Target, the Hpt protein of Ferrimonas balearica: MTDRINVDYFYKEVCDSDYDFMLKTINGFNEYSLSILNTLRELSEPQNKDRQEAVQLIHMFCGSIGLLGFAEQAHELSQFENQLRQGTVQYDESLHNNVSRLVRAVSTELDKYLSIIKRRKDVW

Starting binder, a nanobody of 116 residues: QLQLVESGGGLVQAGGSMRLSCAASGSISNHAMGWHRQAPGKQRELVAAISLRDTYYDDSVKGRFTISRDNTKNTVYLQMNSLKVEDTAVYYCARSLFLGLPADYWGQGTQVTVSS

The site is almost entirely helical. Target residues F21, F29, Y32, M60, L67 and L68 supply its hydrophobic surface, accompanied by the charged K24 and E31 and by D18 in a loop. Numbering runs sequentially along each chain and follows no antibody scheme.

The binder's CDR3 covers the hydrophobic part with L97, F98, L99, L101 and P102, and F98 alone reaches target G28, F29, Y32, S64 and L68. CDR2 makes most of the polar contacts, including a salt bridge from R53 to target E31 and a backbone hydrogen bond from T55 to target K24. Framework residue L46 rests against target F21.

All structures and effects on binding described here come from computation, and none has been measured. Each mutant carries one substitution in the parent, meaning the best binder design up to that point.

## L101P

Relative to the parent, L101P makes the nanobody a poorer predicted binder. In CDR3, L101 lies against target S64, L67 and L68, and with proline there the complex cannot be modelled with confidence. Proline has less reach and restricts the backbone, either of which could disturb this patch. Leucine stays.

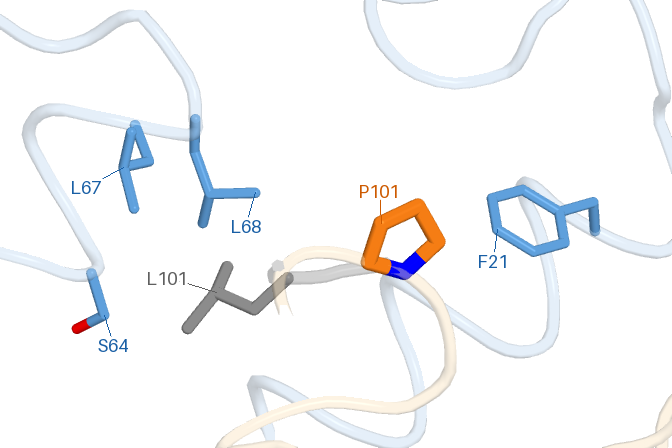
L101P is overlaid on the parent's pose, with the old side chain gray, the new one orange and target F21, S64, L67 and L68 blue. Dashes in these pictures mark polar contacts in a single prediction; the text follows the consensus of the predictions, so the two can differ.

## L52Y

The L52Y form is predicted to grip the target less tightly. The parent's CDR2 leucine leans on target E31, while the mutant has no reliable placement. A bulky ring may fit poorly where binder R53 also meets E31, and the substitution is dropped.

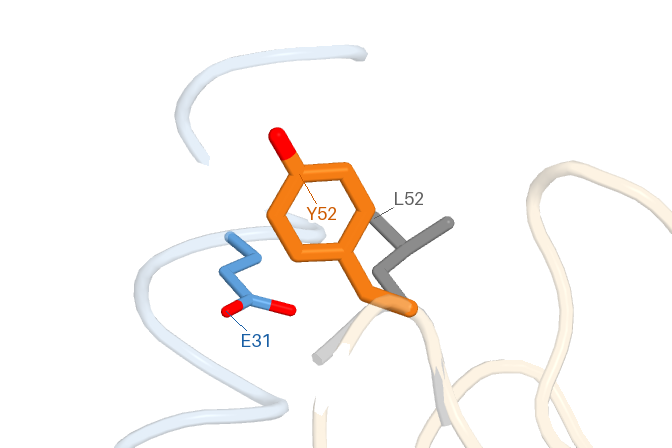
L52Y is laid onto the parent's pose beside target E31.

## G100N

On this prediction, G100N would make binding weaker. G100 in CDR3 only grazes target F21 and T25, and the asparagine mutant's position is uncertain. Since glycine offers so little contact, its value may lie in the loop shape it permits. The parent is unchanged.

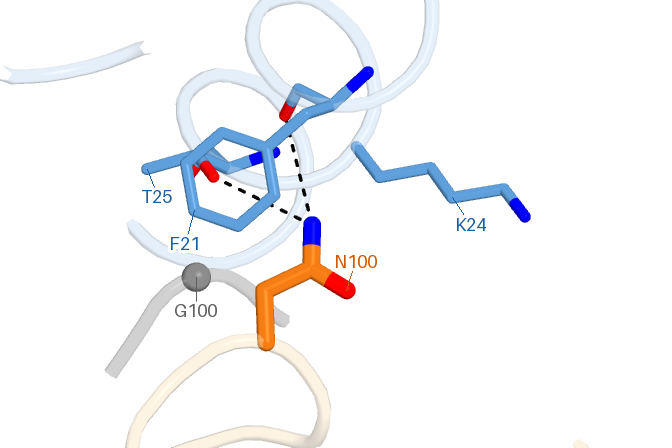
G100N is shown with target F21, K24 and T25.

## G100Y

For G100Y, the computed call is worse binding. An aromatic ring could in principle build on glycine's faint contact with target F21, but no dependable complex emerges. There may be too little room between CDR3 and the target helix, and glycine is kept.

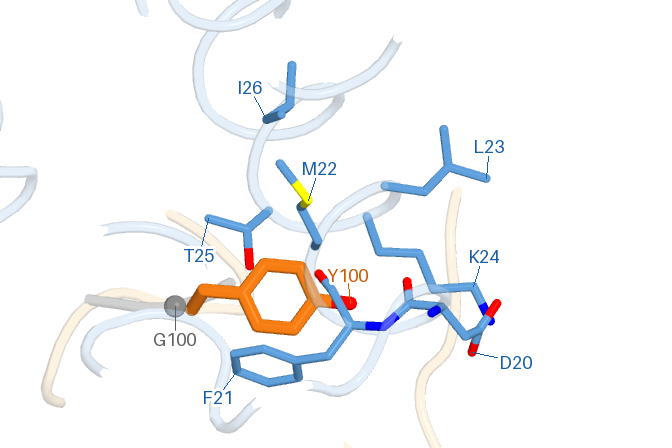
G100Y is superimposed on the parent's pose against target residues D20 to I26.

## S51R

The S51R mutant is expected to bind less avidly than the parent. S51 in CDR2 just brushes target E31, and although arginine has the complementary charge, the model gives no trustworthy arrangement in which to see a salt bridge. Its bulk, or repulsion from binder R53, may be the obstacle. Serine remains.

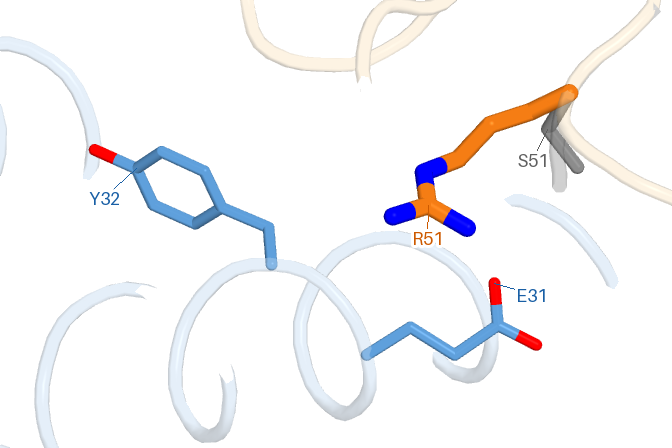
S51R is placed on the parent's pose near target E31 and Y32.

## L99Y

The verdict on L99Y is reduced predicted binding. L99 in CDR3 sits against target F21 and K24 and makes a backbone hydrogen bond to target T25. The tyrosine mutant does not dock convincingly, perhaps because a long, rigid ring cannot occupy the leucine's space. It is set aside.

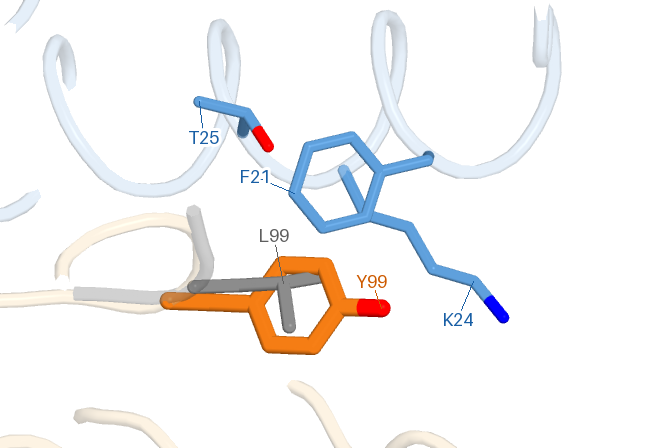
L99Y appears with target F21, K24 and T25.

## Y56L

Compared with the parent, Y56L gives a poorer binder in the model. Y56 in CDR2 does two jobs, hydrogen bonding to target D18 and resting on target F21. Leucine is hydrophobic but has neither a donor nor a ring, which may be why the mutant finds no clear binding mode. The parent stands.

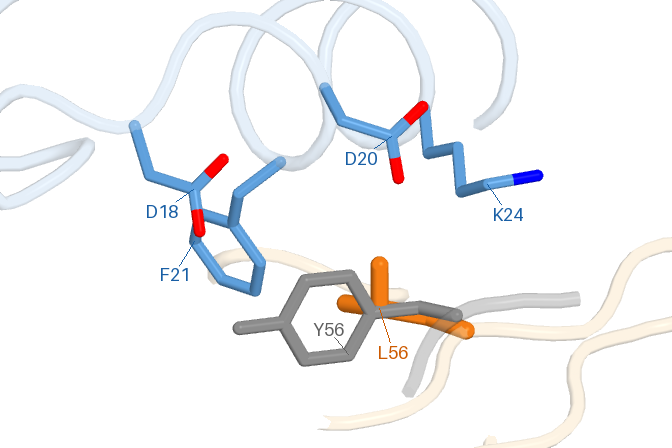
Y56L is drawn among target D18, D20, F21 and K24.

## G100S

The G100S form is expected to hold the target less tightly. Serine is a small step from glycine, yet the light contact with target F21 and T25 gives way to an unresolved complex. This suggests either very little space or a backbone conformation that only glycine adopts easily. Glycine stays.

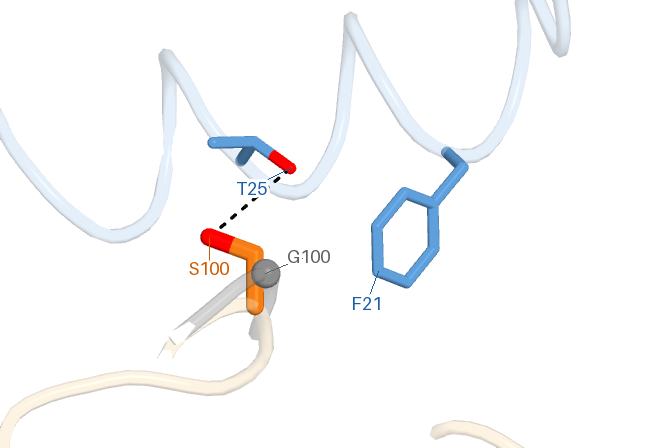
G100S is shown next to target F21 and T25.

## Y56N

By this calculation, Y56N would weaken binding, so it is not kept. Asparagine can donate a hydrogen bond, but it probably falls short of target D18 and offers little surface to target F21, both of which tyrosine reaches. The mutant's geometry is too uncertain to confirm this.

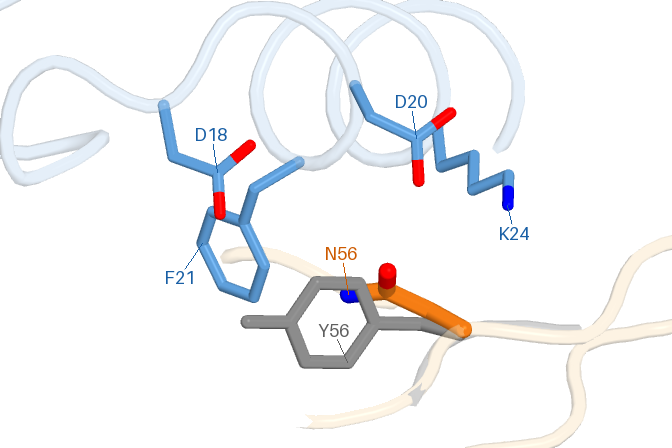
Y56N is overlaid on the parent's pose with target D18, D20, F21 and K24.

## G100H

The call on G100H is worse predicted binding. Where glycine skims target F21 and T25, histidine leaves the binder without a well-defined position. As with asparagine, tyrosine and serine, simply having a side chain here may matter more than its chemistry. The starting design is still the parent.

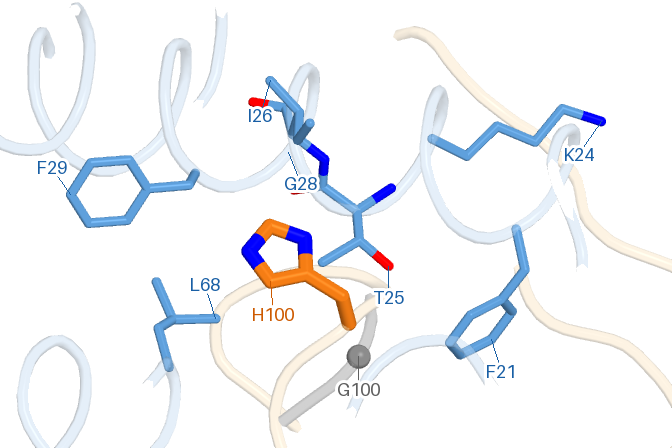
G100H is laid onto the parent's pose near target F21, K24, T25, F29 and L68.

## Y56W

The Y56W mutant is predicted to bind far more avidly than the parent. Tryptophan keeps both of tyrosine's interactions, the hydrogen bond to target D18 and the contact with target F21, so the partners alone do not explain the size of the gain. Plausibly the broader indole covers F21 better while its NH serves the carboxylate, a combination that neither leucine nor asparagine offers. Y56W becomes the parent.

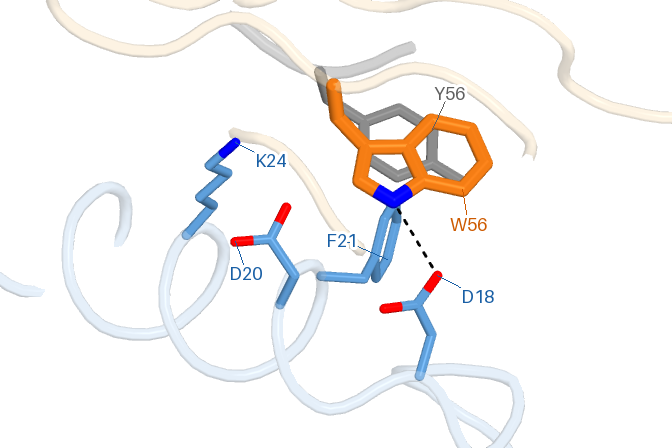
Y56W is shown among target D18, D20, F21 and K24.

## L99H

The modelled verdict on L99H is greatly reduced binding. Leucine's contacts with target F21 and K24, and its backbone bond to target T25, give way to a complex that cannot be placed reliably. Together with L99Y, this suggests that flat rings with polar groups suit the spot poorly. The parent keeps L99.

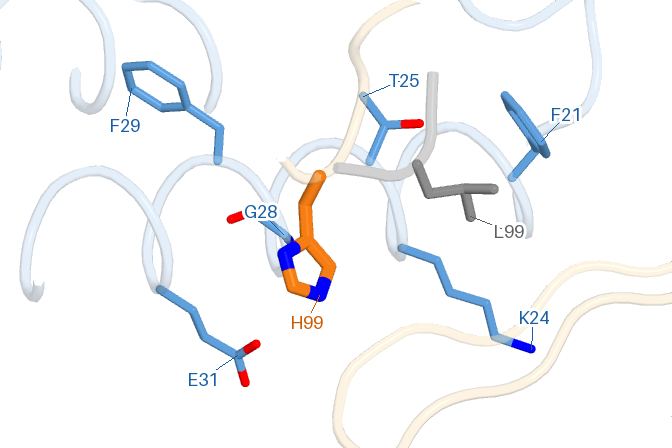
L99H is superimposed on the parent's pose near target F21, K24, T25 and G28.

## D54R

Against the parent, D54R makes a poorer predicted binder. D54 in CDR2 lies against target K24, whereas the mutant docks differently: R54 hydrogen bonds to target Y9 and the backbone of G66 and L67, and touches V14 and L67. These contacts belong to another pose and do not simply add to the old interface. A positive charge beside K24 may disfavor the original arrangement. Aspartate is retained.

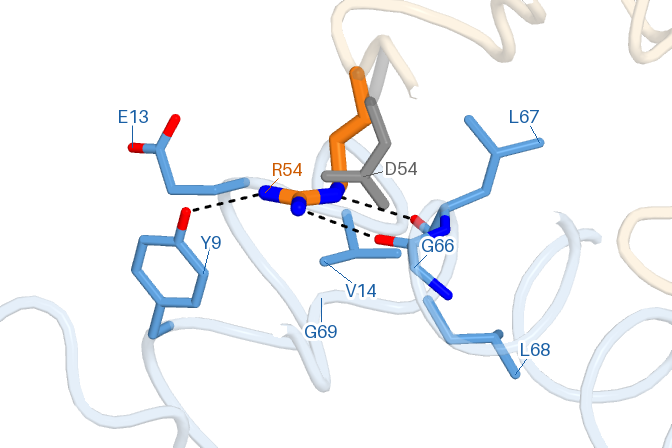
D54R is shown with the parent laid onto the new pose, near target Y9, V14, G66 and L67.

## G100M

The G100M form is computed to grip the target far less tightly. In this parent, glycine makes only glancing contact with target V14, F21 and T25. Flexible, hydrophobic methionine matches such neighbours chemically, yet yields no credible complex. That strengthens the inference that space or backbone shape governs this position, and G100 stays.

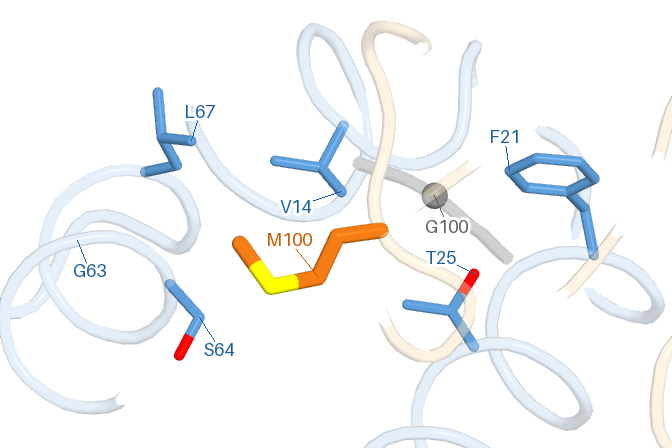
G100M is placed on the parent's pose among target V14, F21, T25, S64 and L67.

## L97N

On this prediction, L97N would make binding much weaker. L97 in CDR3 rests on target Y32. Asparagine still touches that ring and adds hydrogen bonds to target Y32 and S64, but these probably fail to repay the cost of taking an amide out of water and losing leucine's nonpolar surface. The substitution is discarded.

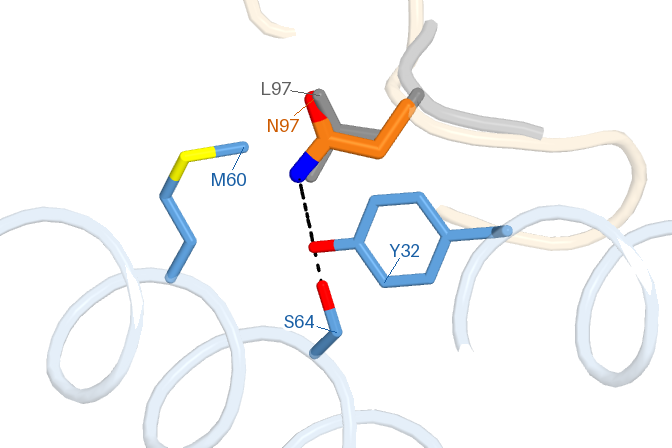
L97N is drawn with target Y32, M60 and S64.

## L97W

For L97W, the computed call is much worse binding. Tryptophan keeps the contact with target Y32 and reaches target M60, but binder L101 loses its contact with target L68. The larger ring may shift CDR3 and loosen the fit further along the loop. Leucine stays at 97.

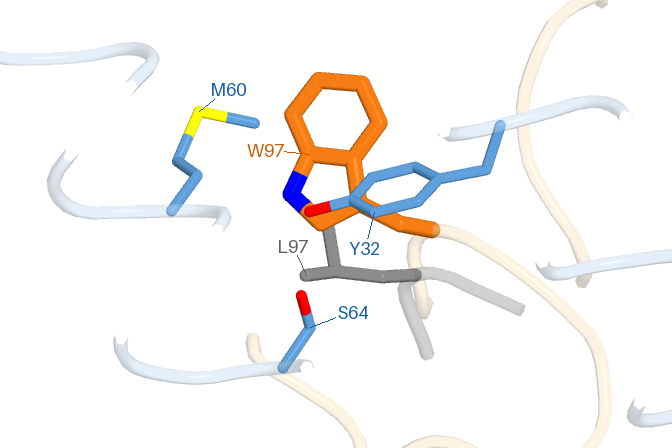
L97W appears beside target Y32, M60 and S64.

## L99V

The L99V mutant is expected to bind less avidly than the parent. Valine preserves the contact with target F21 and the backbone bond to target T25 but no longer reaches target K24, while binder W56 gains a contact with target D20. The smaller side chain may leave the space underfilled. It is not carried forward.

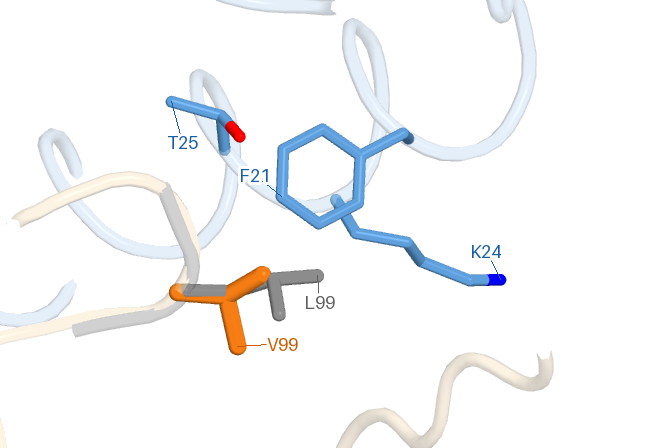
L99V is shown with target F21, K24 and T25.

## L99I

The verdict on L99I is improved predicted binding. Isoleucine keeps target F21 and the backbone bond to T25 and gives up K24, while binder W56 gains target D20. These are the same changes seen with valine, so the contacts cannot explain the opposite outcomes. Isoleucine shares valine's branching near the backbone but has leucine's volume, and may fill the space better than either. The parent is now Y56W/L99I.

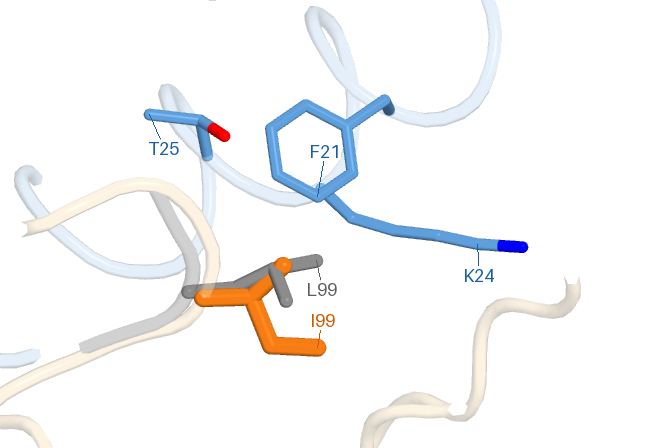
L99I is drawn beside target F21, K24 and T25.

## W56L

Relative to the parent, W56L makes the nanobody a far poorer predicted binder. W56 hydrogen bonds to target D18 and lies against target D18, D20 and F21, and with leucine the model cannot settle on a complex. This echoes Y56L and supports a need for an aromatic donor here. Tryptophan is kept.

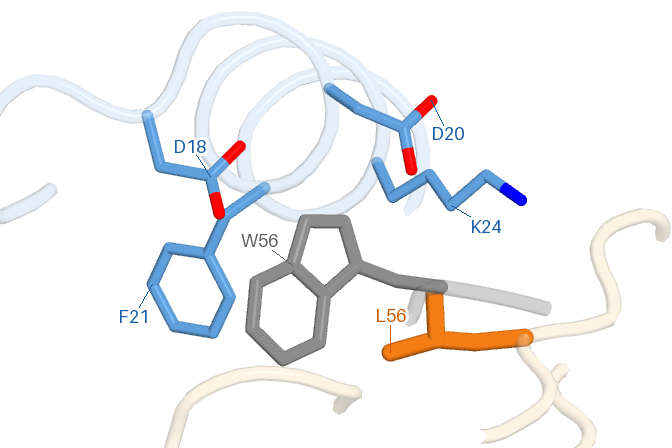
W56L is shown among target D18, D20, F21 and K24.

## What the target favors

The best design overall is Y56W/L99I: QLQLVESGGGLVQAGGSMRLSCAASGSISNHAMGWHRQAPGKQRELVAAISLRDTWYDDSVKGRFTISRDNTKNTVYLQMNSLKVEDTAVYYCARSLFIGLPADYWGQGTQVTVSS

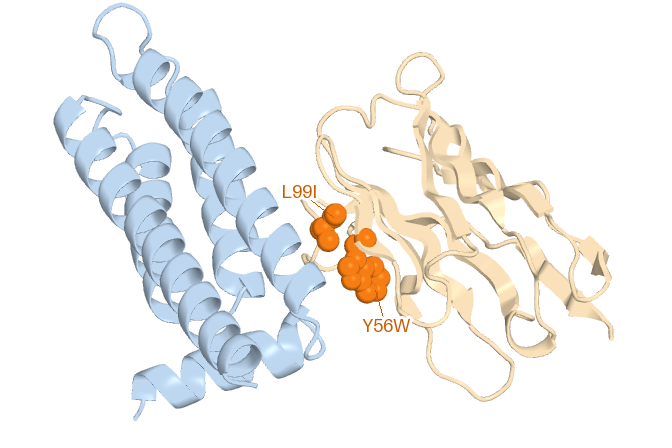
The whole final complex is shown with the target pale blue, the binder pale orange and the Y56W/L99I side chains as orange spheres.

This design is predicted to bind far better than the start, although its modelled interface is only moderately confident. Each substitution is assessed on its own step, and Y56W gives the larger gain.

In CDR2, the predictions favor a large aromatic hydrogen-bond donor at 56, serving target D18 and F21 together. Tryptophan does best and tyrosine beats both leucine and asparagine. They also favor keeping S51, L52 and D54, though each is compared with just one alternative.

In CDR3, the predictions favor medium-sized aliphatic side chains: leucine at 97 against target Y32 and M60, isoleucine at 99 against target F21, and leucine at 101 against target S64, L67 and L68. Position 100 is best left as glycine, despite its scant contact. Binder F98, P102, L46, T55 and the R53 salt bridge to target E31 also carry the final interface, but their tolerance of change is untested.

The predictions argue against side chains at 100, tyrosine, histidine or valine at 99, asparagine or tryptophan at 97, proline at 101, tyrosine at 52 and arginine at 51 or 54. Extra hydrogen bonds or bulk do not by themselves improve modelled binding here. The favored substitutions keep a position's chemistry and adjust its shape.